Researcher: The target is a C_GCAxxG_C_C family protein from Mogibacterium.

Target sequence: MTKETVAENFKNGIDCGQVVAGQFEEETGYSLSQLRKMSACYAAGMMRGETCGAVLAAYNVIGLIYGHDEEGDDVQKGQMLQKMLRFNELFGEKYSQGFQCKELLGADISTPEGGKKINEENLLFNLCPAICCDVVEVLKKVISE

Starting minibinder: GDFDANDEEDAMELRNRIFDLLAELMDRAGEAGSERLRQFYLFIFFHMYRWNGNELERIIARLEAMLRALQ

Modelled complex:
């Protein structure tokens, strides 16, 4: 996945979480359509400038692969938590400003003032594609470990 | 890439006008009206990059009319 491919998806209405989740059909066993639908509400940090939609989609992928789904399965829960915390460590090393959309962009997308800064600096096309690519690479590393 | 820098610069200016109008509307609406306007802003933001200049100008005209109605 390249920054150019991500930017093309954005132009076609596919948002950052959907782009990230959609890269993991083989690992999750879910279809592109299912992965996109699960991630659709994560846009713009859930429309609040909160946790980056790409990061939220990565957590969905981790949950689908490592998540516990039985009462009392503390072993599987521990394995999922180890993967989630490893992802947080590696992503946090790349992005020291934080995990929230507003922190990563330096602007609050949920406000018109933030939207203006994002527009003037073209951050949806100058920054967010790179974040999506980095999230995919971090997630691939976590899965491969 | 077939990006046209002049067309994108024009669209950026129209989008900036939309953001300025929404910010002023939200400021004048006070706390009670601001949440509805914030939701309207989010709807616009997530569609505006797919809109052509005519669509952007229609949104501007509507926002200007809304602002005049508050004055």
């Amino acid at each position: 996945m390249t920054k150019e491919t991500v930017a093309e998806n954005f132009k076609n209405g596919i948002d950052c979480g959907q782009v990230v989740a959609g890269q993991f059909e083989e690992e999750t066993g879910y279809s592109l359509s299912q992965l996109r639908k699960m991630s659709a509400c994560y846009a713009a940090g859930m429309m609040r400038g909160e946790t980056c939609g790409a990061v939220l989609a990565a957590y969905n992928v981790i949950g689908l692969i490592y998540g516990h789904d039985e009462e009392g399965d503390d072993v599987q829960k521990g394995q999922m938590l180890q993967k989630m915390l490893r992802f947080n460590e590696l992503f946090g090393e790349k992005y020291s400003q934080g995990f929230q959309c507003k922190e990563l962009l330096g602007a609050d997308i949920s406000t018109p003032e933030g939207g203006k800064k994002i527009n003037e600096e073209n951050l949806l096309f100058n920054l967010c594609p790179a974040i999506c690519c980095d999230v995919v690479e971090v997630l691939k590393k976590v899965i491969s470990e | 890439g077939d990006f046209d820098a002049n067309d994108e610069e024009d669209a950026m200016e129209l989008r900036n006008r939309i953001f300025d109008l929404l910010a002023e509307l939200m400021d004048r609406a006070g706390e009670a009206g601001s949440e509805r306007l914030r939701q309207f802003y989010l709807f616009i933001f997530f569609h505006m990059y797919r809109w052509n200049g005519n669509e952007l100008e229609r949104i501007i005209a509507r926002l200007e009319a809304m602002l005049r109605a508050l004055q």

Modeller: All structures and binding effects discussed here are computed, not measured.

Researcher: What happens with R to L at position 38 and R to Q at position 50, both in the binder's second helix?

Modeller: Computed binding goes down, so the starting design remains the parent. The arginines hydrogen-bond to the target's backbone, R38 at M47 and R50 at K11. Leucine cannot make such a bond and only grazes the target's S110, while the shorter glutamine rests against its G13. Either loss could matter.

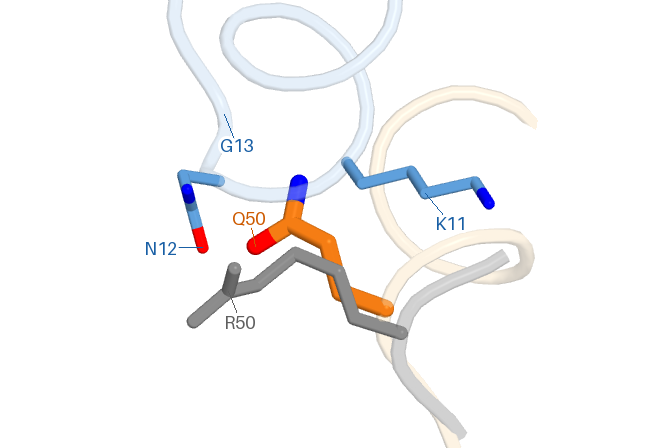
R to Q at position 50 beside K11, N12 and G13, with the old side chain gray, the new one orange and target residues blue. Each close-up shows one of several predicted models, with close polar atoms joined by dashes; some don't hold up in repeat predictions, and the text doesn't count them.

Researcher: In the first helix, what about R to L at position 15 with L to F at position 22?

Modeller: The predicted effect is negative. L15 still touches the target's N119 but lacks arginine's hydrogen bond to it. F22 meets the target's P112 as leucine did, so the missing bond is the likelier cause.

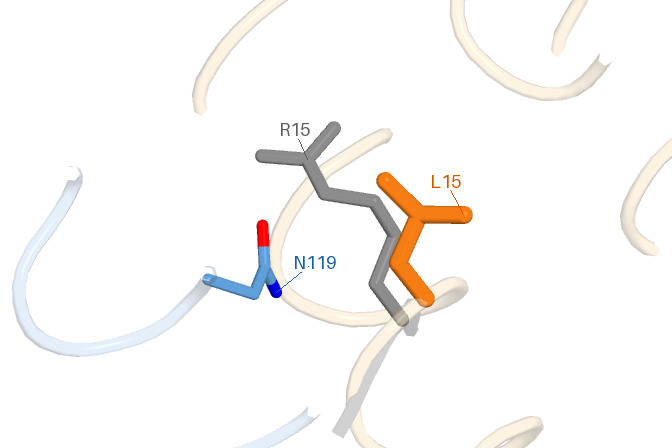
R to L at position 15, with the target's N119.

Researcher: And M to S at position 12 with M to R at position 26?

Modeller: Computed binding goes up, and this variant becomes the parent. Serine gives up methionine's contact with the target's E120 but adds a hydrogen bond to its N119, keeping the existing backbone bond. R26 trades contact with the target's P112 for a salt bridge to E113. Both suit polar partners, and either may supply the gain.

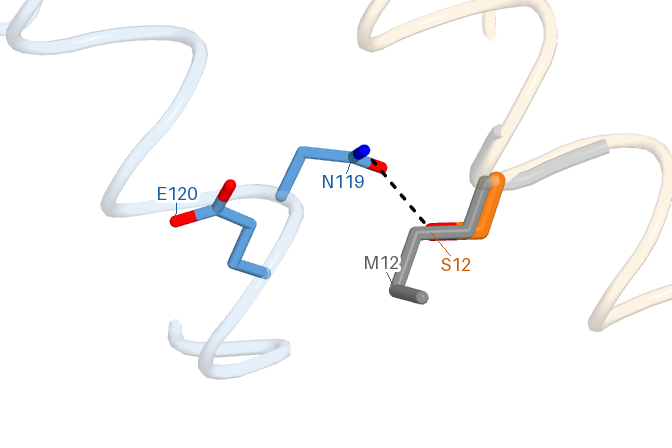
M to S at position 12, with the target's N119 and E120.

Researcher: What follows from F to A at position 19 and F to Y at position 46, one in each helix?

Modeller: Computed binding goes down. The F19 ring covers the target's P112, G115, K116 and N119, whereas alanine reaches only K116. Y46 gains a hydrogen bond to the target's D15 and loses contact with A44. The smaller side chain at 19 may cost more than that bond returns.

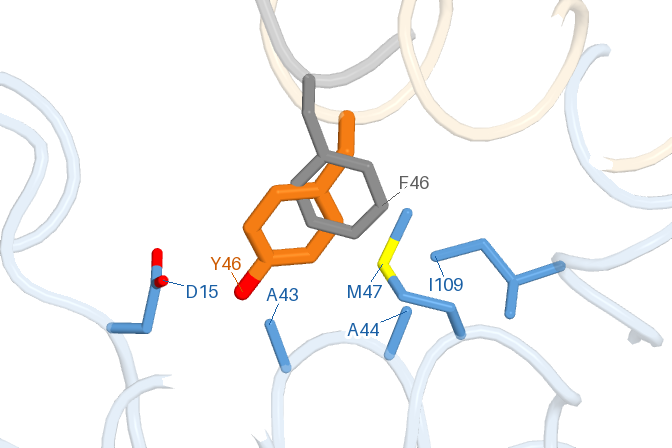
F to Y at position 46, with the target's D15, A43, A44 and M47.

Researcher: How about N to S at position 16 and L to I at position 22?

Modeller: The pair has a negative predicted effect. S16 hydrogen-bonds to the target's N119 and E120, though it no longer nestles against E120 as asparagine did. I22 keeps the contact with the target's P112. These modest shifts do not clearly explain the drop.

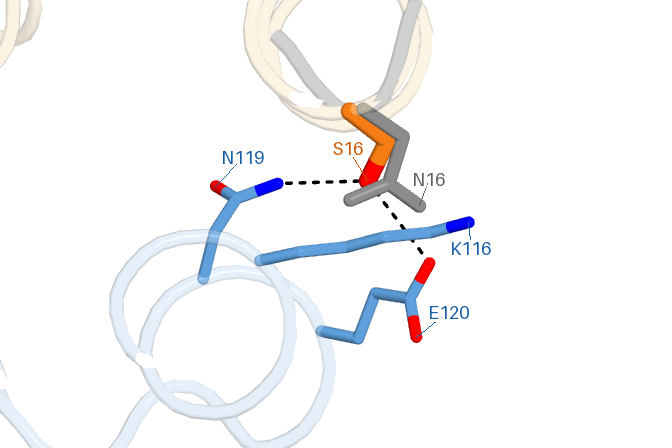
N to S at position 16, with the target's K116, N119 and E120.

Researcher: Suppose we take A to I at position 23 and Y to F at position 49.

Modeller: The predicted effect is positive, making this the new parent. The larger I23 extends from the target's P112 to E113. In the second helix, F49 loses tyrosine's hydrogen bond to the target's N119 and its contact with F125, but lies against N119 and L124. Added nonpolar contact may help, though neither edit is seen alone.

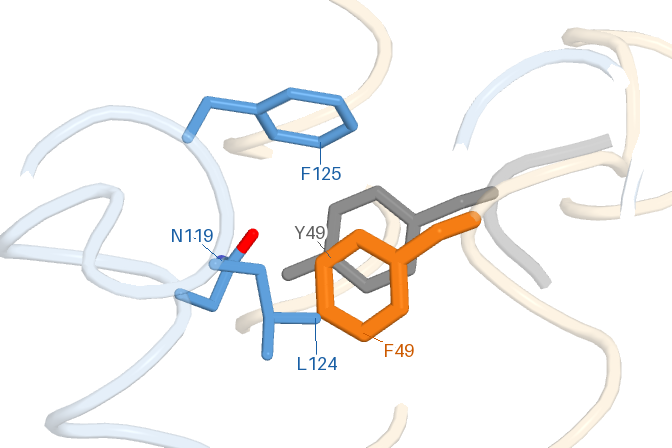
Y to F at position 49, with the target's N119, L124 and F125.

Researcher: What do F to Q at position 45 and F to L at position 46 do?

Modeller: Computed binding goes down sharply. F45 sits among the target's I109, G115, I118 and L124, and polar glutamine retains only I109. L46 still meets the target's M47, while R50 loses its bond to the target's K11 backbone. Taking the ring from that hydrophobic patch is probably the main cost.

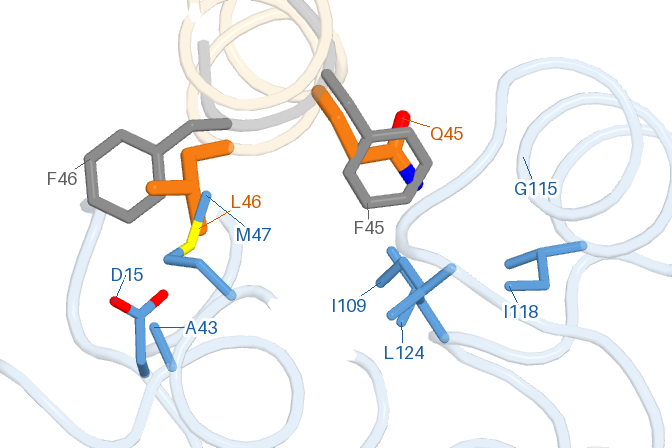
F to Q at position 45 and F to L at position 46, with the target's M47, I109, G115, I118 and L124.

Researcher: And R to P at position 26 with R to E at position 50?

Modeller: The predicted effect is strongly negative. Proline loses the salt bridge to the target's E113 and may also strain the first helix. Glutamate cannot donate arginine's hydrogen bond to the target's K11 backbone, and merely brushes F10, K11 and G13.

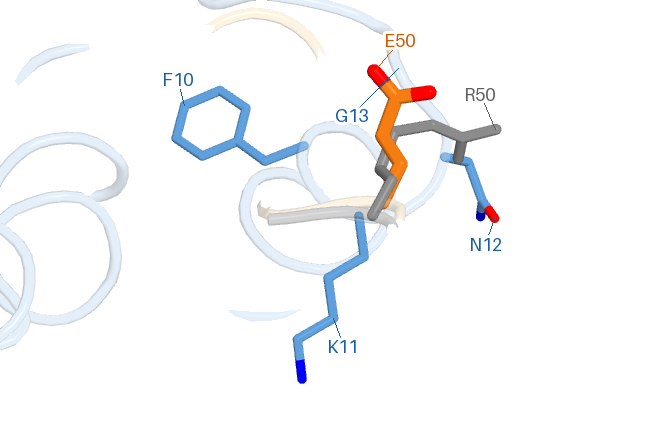
R to E at position 50, with the target's F10, K11, N12 and G13.

Researcher: What about L to W at position 22 and I to L at position 23?

Modeller: Computed binding goes down a long way. W22 makes fuller contact with the target's P112 than leucine did, and L23 touches P112 and E113 just as isoleucine did. Tryptophan's bulk or leucine's different branching might fit poorly, but the contacts do not show why.

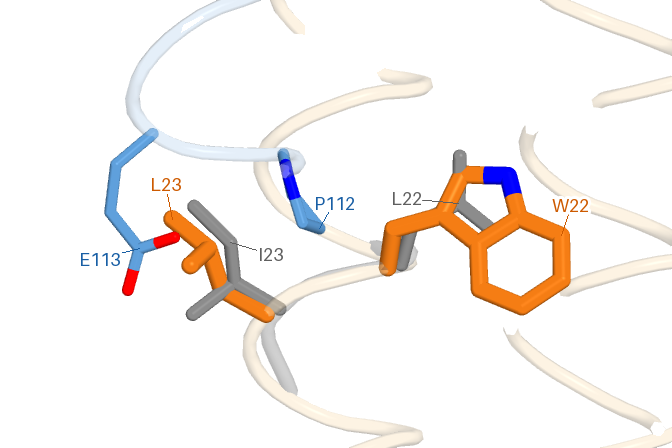
L to W at position 22 and I to L at position 23, with the target's P112 and E113.

Researcher: How does histidine fare, as S to H at position 12 and R to H at position 50?

Modeller: Its predicted effect is negative. H12 still hydrogen-bonds to the target's N119, but the binder's N16 loses its hold on the target's E120. H50 touches the target's K11 without arginine's backbone bond or its contacts with N12 and G13, perhaps for lack of reach.

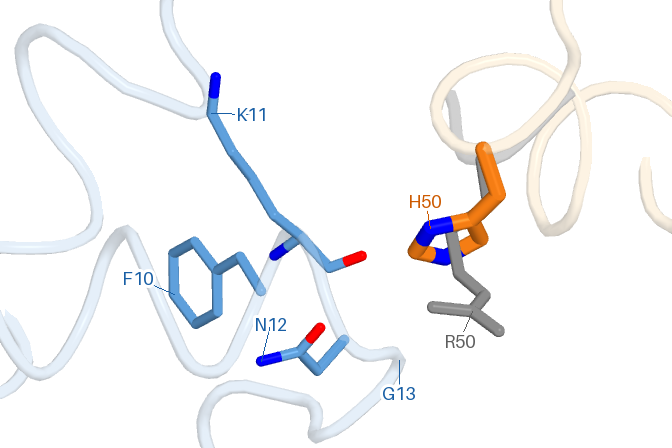
R to H at position 50, with the target's F10, K11, N12 and G13.

Researcher: What comes of R to F at position 26 with Y to M at position 41?

Modeller: Computed binding goes down steeply. F26 touches the target's P112 but cannot form the salt bridge to E113. In the second helix, Y41 hydrogen-bonds to the target's backbone at I109 and T111. Methionine stays against that loop without those bonds, so both edits remove polar anchors.

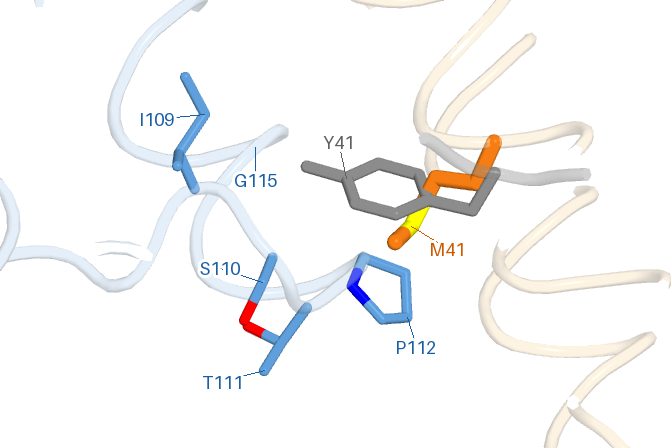
Y to M at position 41, with the target's I109, S110, T111 and P112.

Researcher: And D to E at position 20 with L to F at position 22?

Modeller: Computed binding is essentially unchanged, and the parent stays. The longer E20 keeps the salt bridge to the target's K116 and also lies against it. F22 meets the target's P112 more fully than leucine, while F45 loses the target's L124. Both edits seem tolerated, unless their effects cancel.

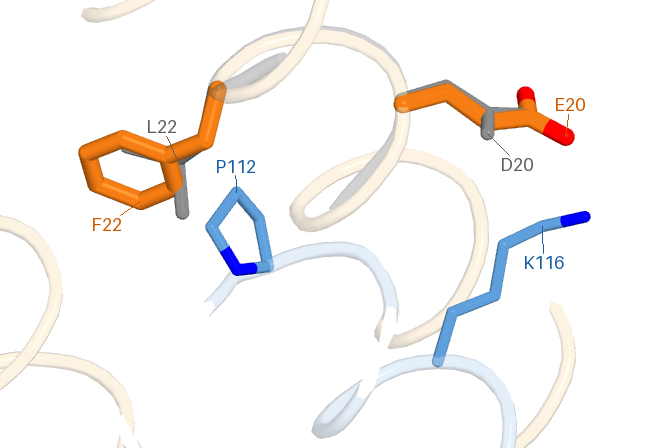
D to E at position 20 and L to F at position 22, with the target's P112 and K116.

Researcher: What about N to D at position 16 and F to Y at position 19?

Modeller: This variant has a large negative predicted effect. D16 gains a salt bridge to the target's K116, but loses asparagine's hydrogen bonds to N119 and E120 and puts a negative charge beside E120. Y19 keeps phenylalanine's contacts. Repulsion and lost bonds are plausible causes, though the added hydroxyl could contribute.

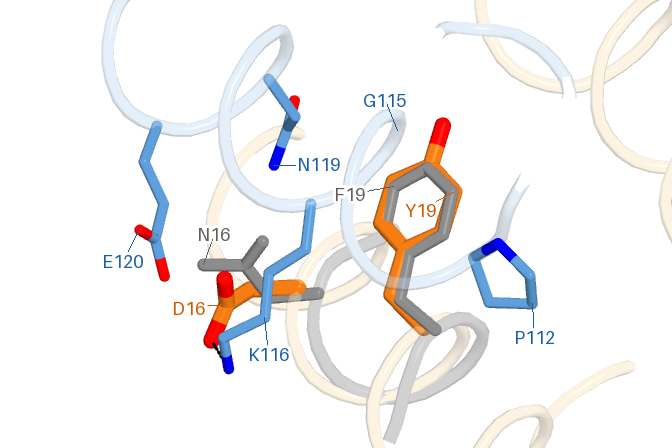
N to D at position 16 and F to Y at position 19, with the target's P112, G115, K116, N119 and E120.

Researcher: Consider D to Q at position 20 with F to H at position 46.

Modeller: Computed binding goes down. Neutral glutamine gives up the salt bridge and hardly meets the target's K116. Histidine, more polar than phenylalanine, trades firm contact with the target's M47 for glancing ones with D15, A43 and M47.

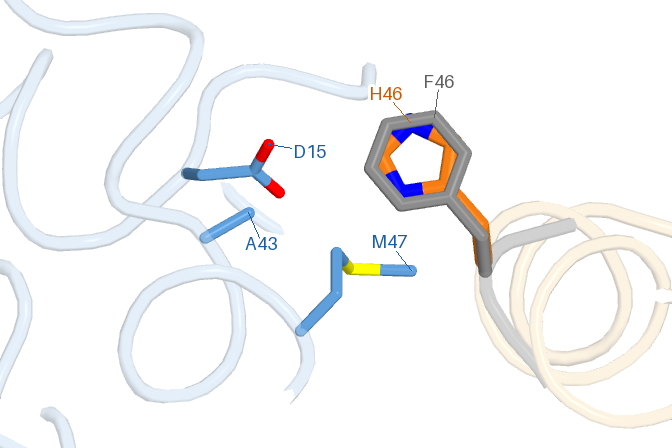
F to H at position 46, with the target's D15, A43 and M47.

Researcher: How do R to N at position 15 and I to K at position 23 turn out?

Modeller: The predicted effect is heavily negative. N15 keeps a hydrogen bond to the target's N119 but not arginine's broader contact. K23 touches the target's E113 without forming a salt bridge and loses P112, as does the binder's F19. Leaving that nonpolar ring less covered may be part of the cost.

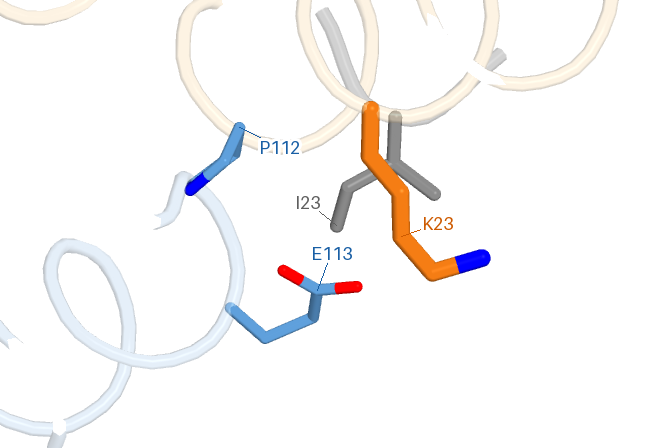
I to K at position 23, with the target's P112 and E113.

Researcher: And R to L at position 15 combined with D to E at position 20?

Modeller: Computed binding goes down. L15 loses the hydrogen bond and only skims the target's N119, while E20 keeps the salt bridge to its K116. Since E20 appeared in a neutral variant and L15 in an unfavorable one, losing arginine is the likelier cause.

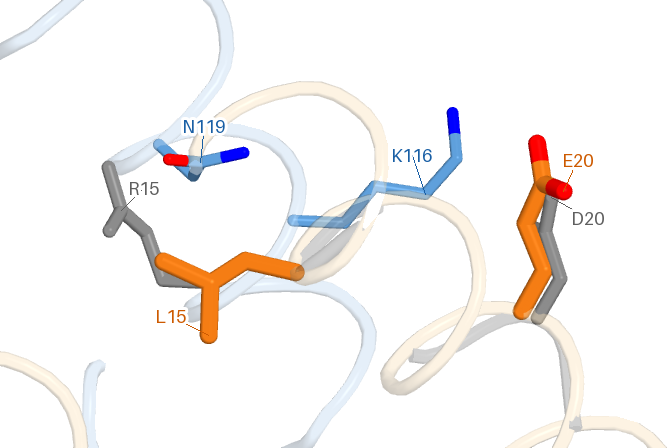
R to L at position 15 and D to E at position 20, with the target's K116 and N119.

Researcher: In the second helix, what about L to V at position 37 and F to M at position 46?

Modeller: Computed binding goes up, so this variant takes over as the parent. Neither residue at 37 makes lasting contact with the target, and M46 meets the target's M47 as phenylalanine did. Flexible methionine might settle there more easily, but the contacts neither explain the gain nor separate the edits.

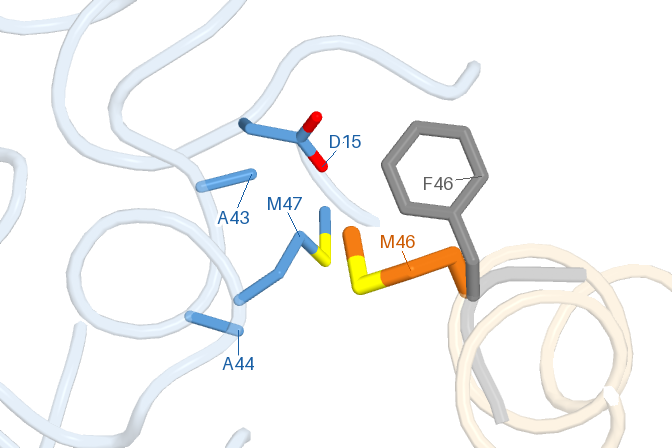
F to M at position 46, with the target's D15, A43, A44 and M47.

Researcher: What happens with R to N at position 26 and Y to F at position 41?

Modeller: The predicted effect is large and negative. N26 makes no lasting target contact, so the salt bridge to E113 disappears. F41 keeps most of tyrosine's packing but, lacking the hydroxyl, loses the hydrogen bonds to the target's backbone at I109, T111 and G115. The ring alone may not suffice, though the lost bridge could also account for the drop.

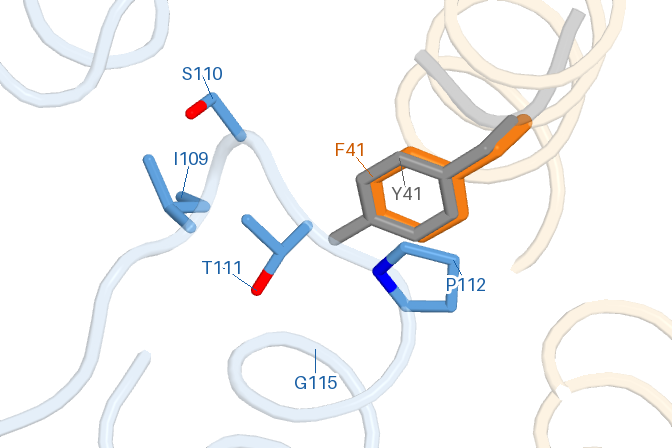
Y to F at position 41, with the target's I109, S110, T111, P112 and G115.

Researcher: And Y to V at position 41 with R to Q at position 50?

Modeller: Computed binding goes down sharply. Small V41 touches only the target's T111 and P112, with none of tyrosine's hydrogen bonds. Q50 bonds to the target's F10 backbone but gives up arginine's hold on K11, N12 and G13. The new bond apparently cannot offset these losses.

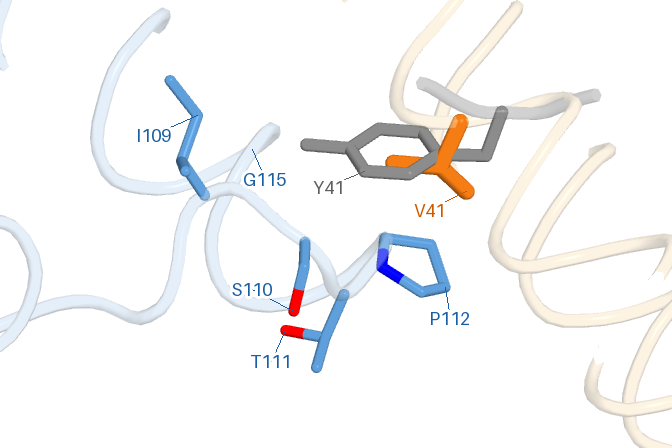
Y to V at position 41, with the target's I109, S110, T111, P112 and G115.

Researcher: Which design comes out best overall?

Modeller: The current parent, carrying S12, I23, R26, V37, M46 and F49. Its predicted binding is far better than the starting design's, and its interface is modelled with confidence.

Its sequence is: GDFDANDEEDASELRNRIFDLLIELRDRAGEAGSERVRQFYLFIFMHMFRWNGNELERIIARLEAMLRALQ

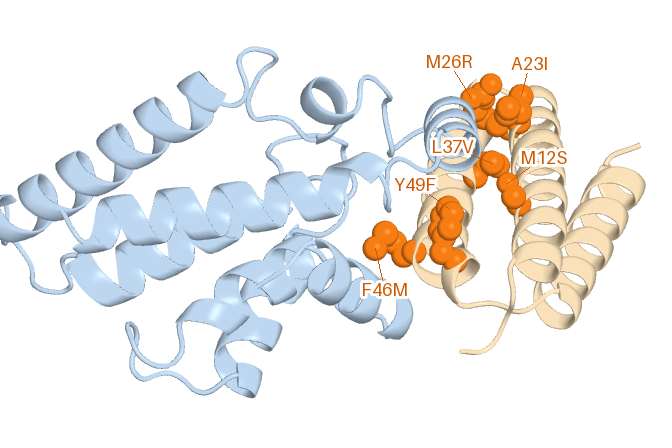
The whole final complex, with the target pale blue, the binder pale orange and side chains that differ from the start as orange spheres.

Researcher: What does this target want from a binder?

Modeller: The edits came in pairs, so preferences at single positions are inferences. Along the binder's first helix, the predictions favor hydrogen-bonding side chains facing the target's N119: S12, R15 and neutral N16. They also favor complementary charges, with an acid at 20 for the target's K116 and arginine at 26 for its E113. Among these polar residues, F19 lies over the target's G115, K116 and N119, and I23 covers its P112.

In the second helix, they favor tyrosine at 41, bonding to the target's backbone around I109 to G115. Phenylalanines at 45 and 49 cover the hydrophobic patch around the target's L124, while L42 and M46 meet its M47. Arginines at 38 and 50 reach the target's backbone at M47 and K11.

The predictions argue against shrinking the binder's rings at 19, 41 or 45, dropping the hydroxyl at 41, or replacing the arginines at 15, 26 or 50. They also disfavor an acid at 16, tryptophan at 22, lysine at 23 and polar side chains at 45 or 46.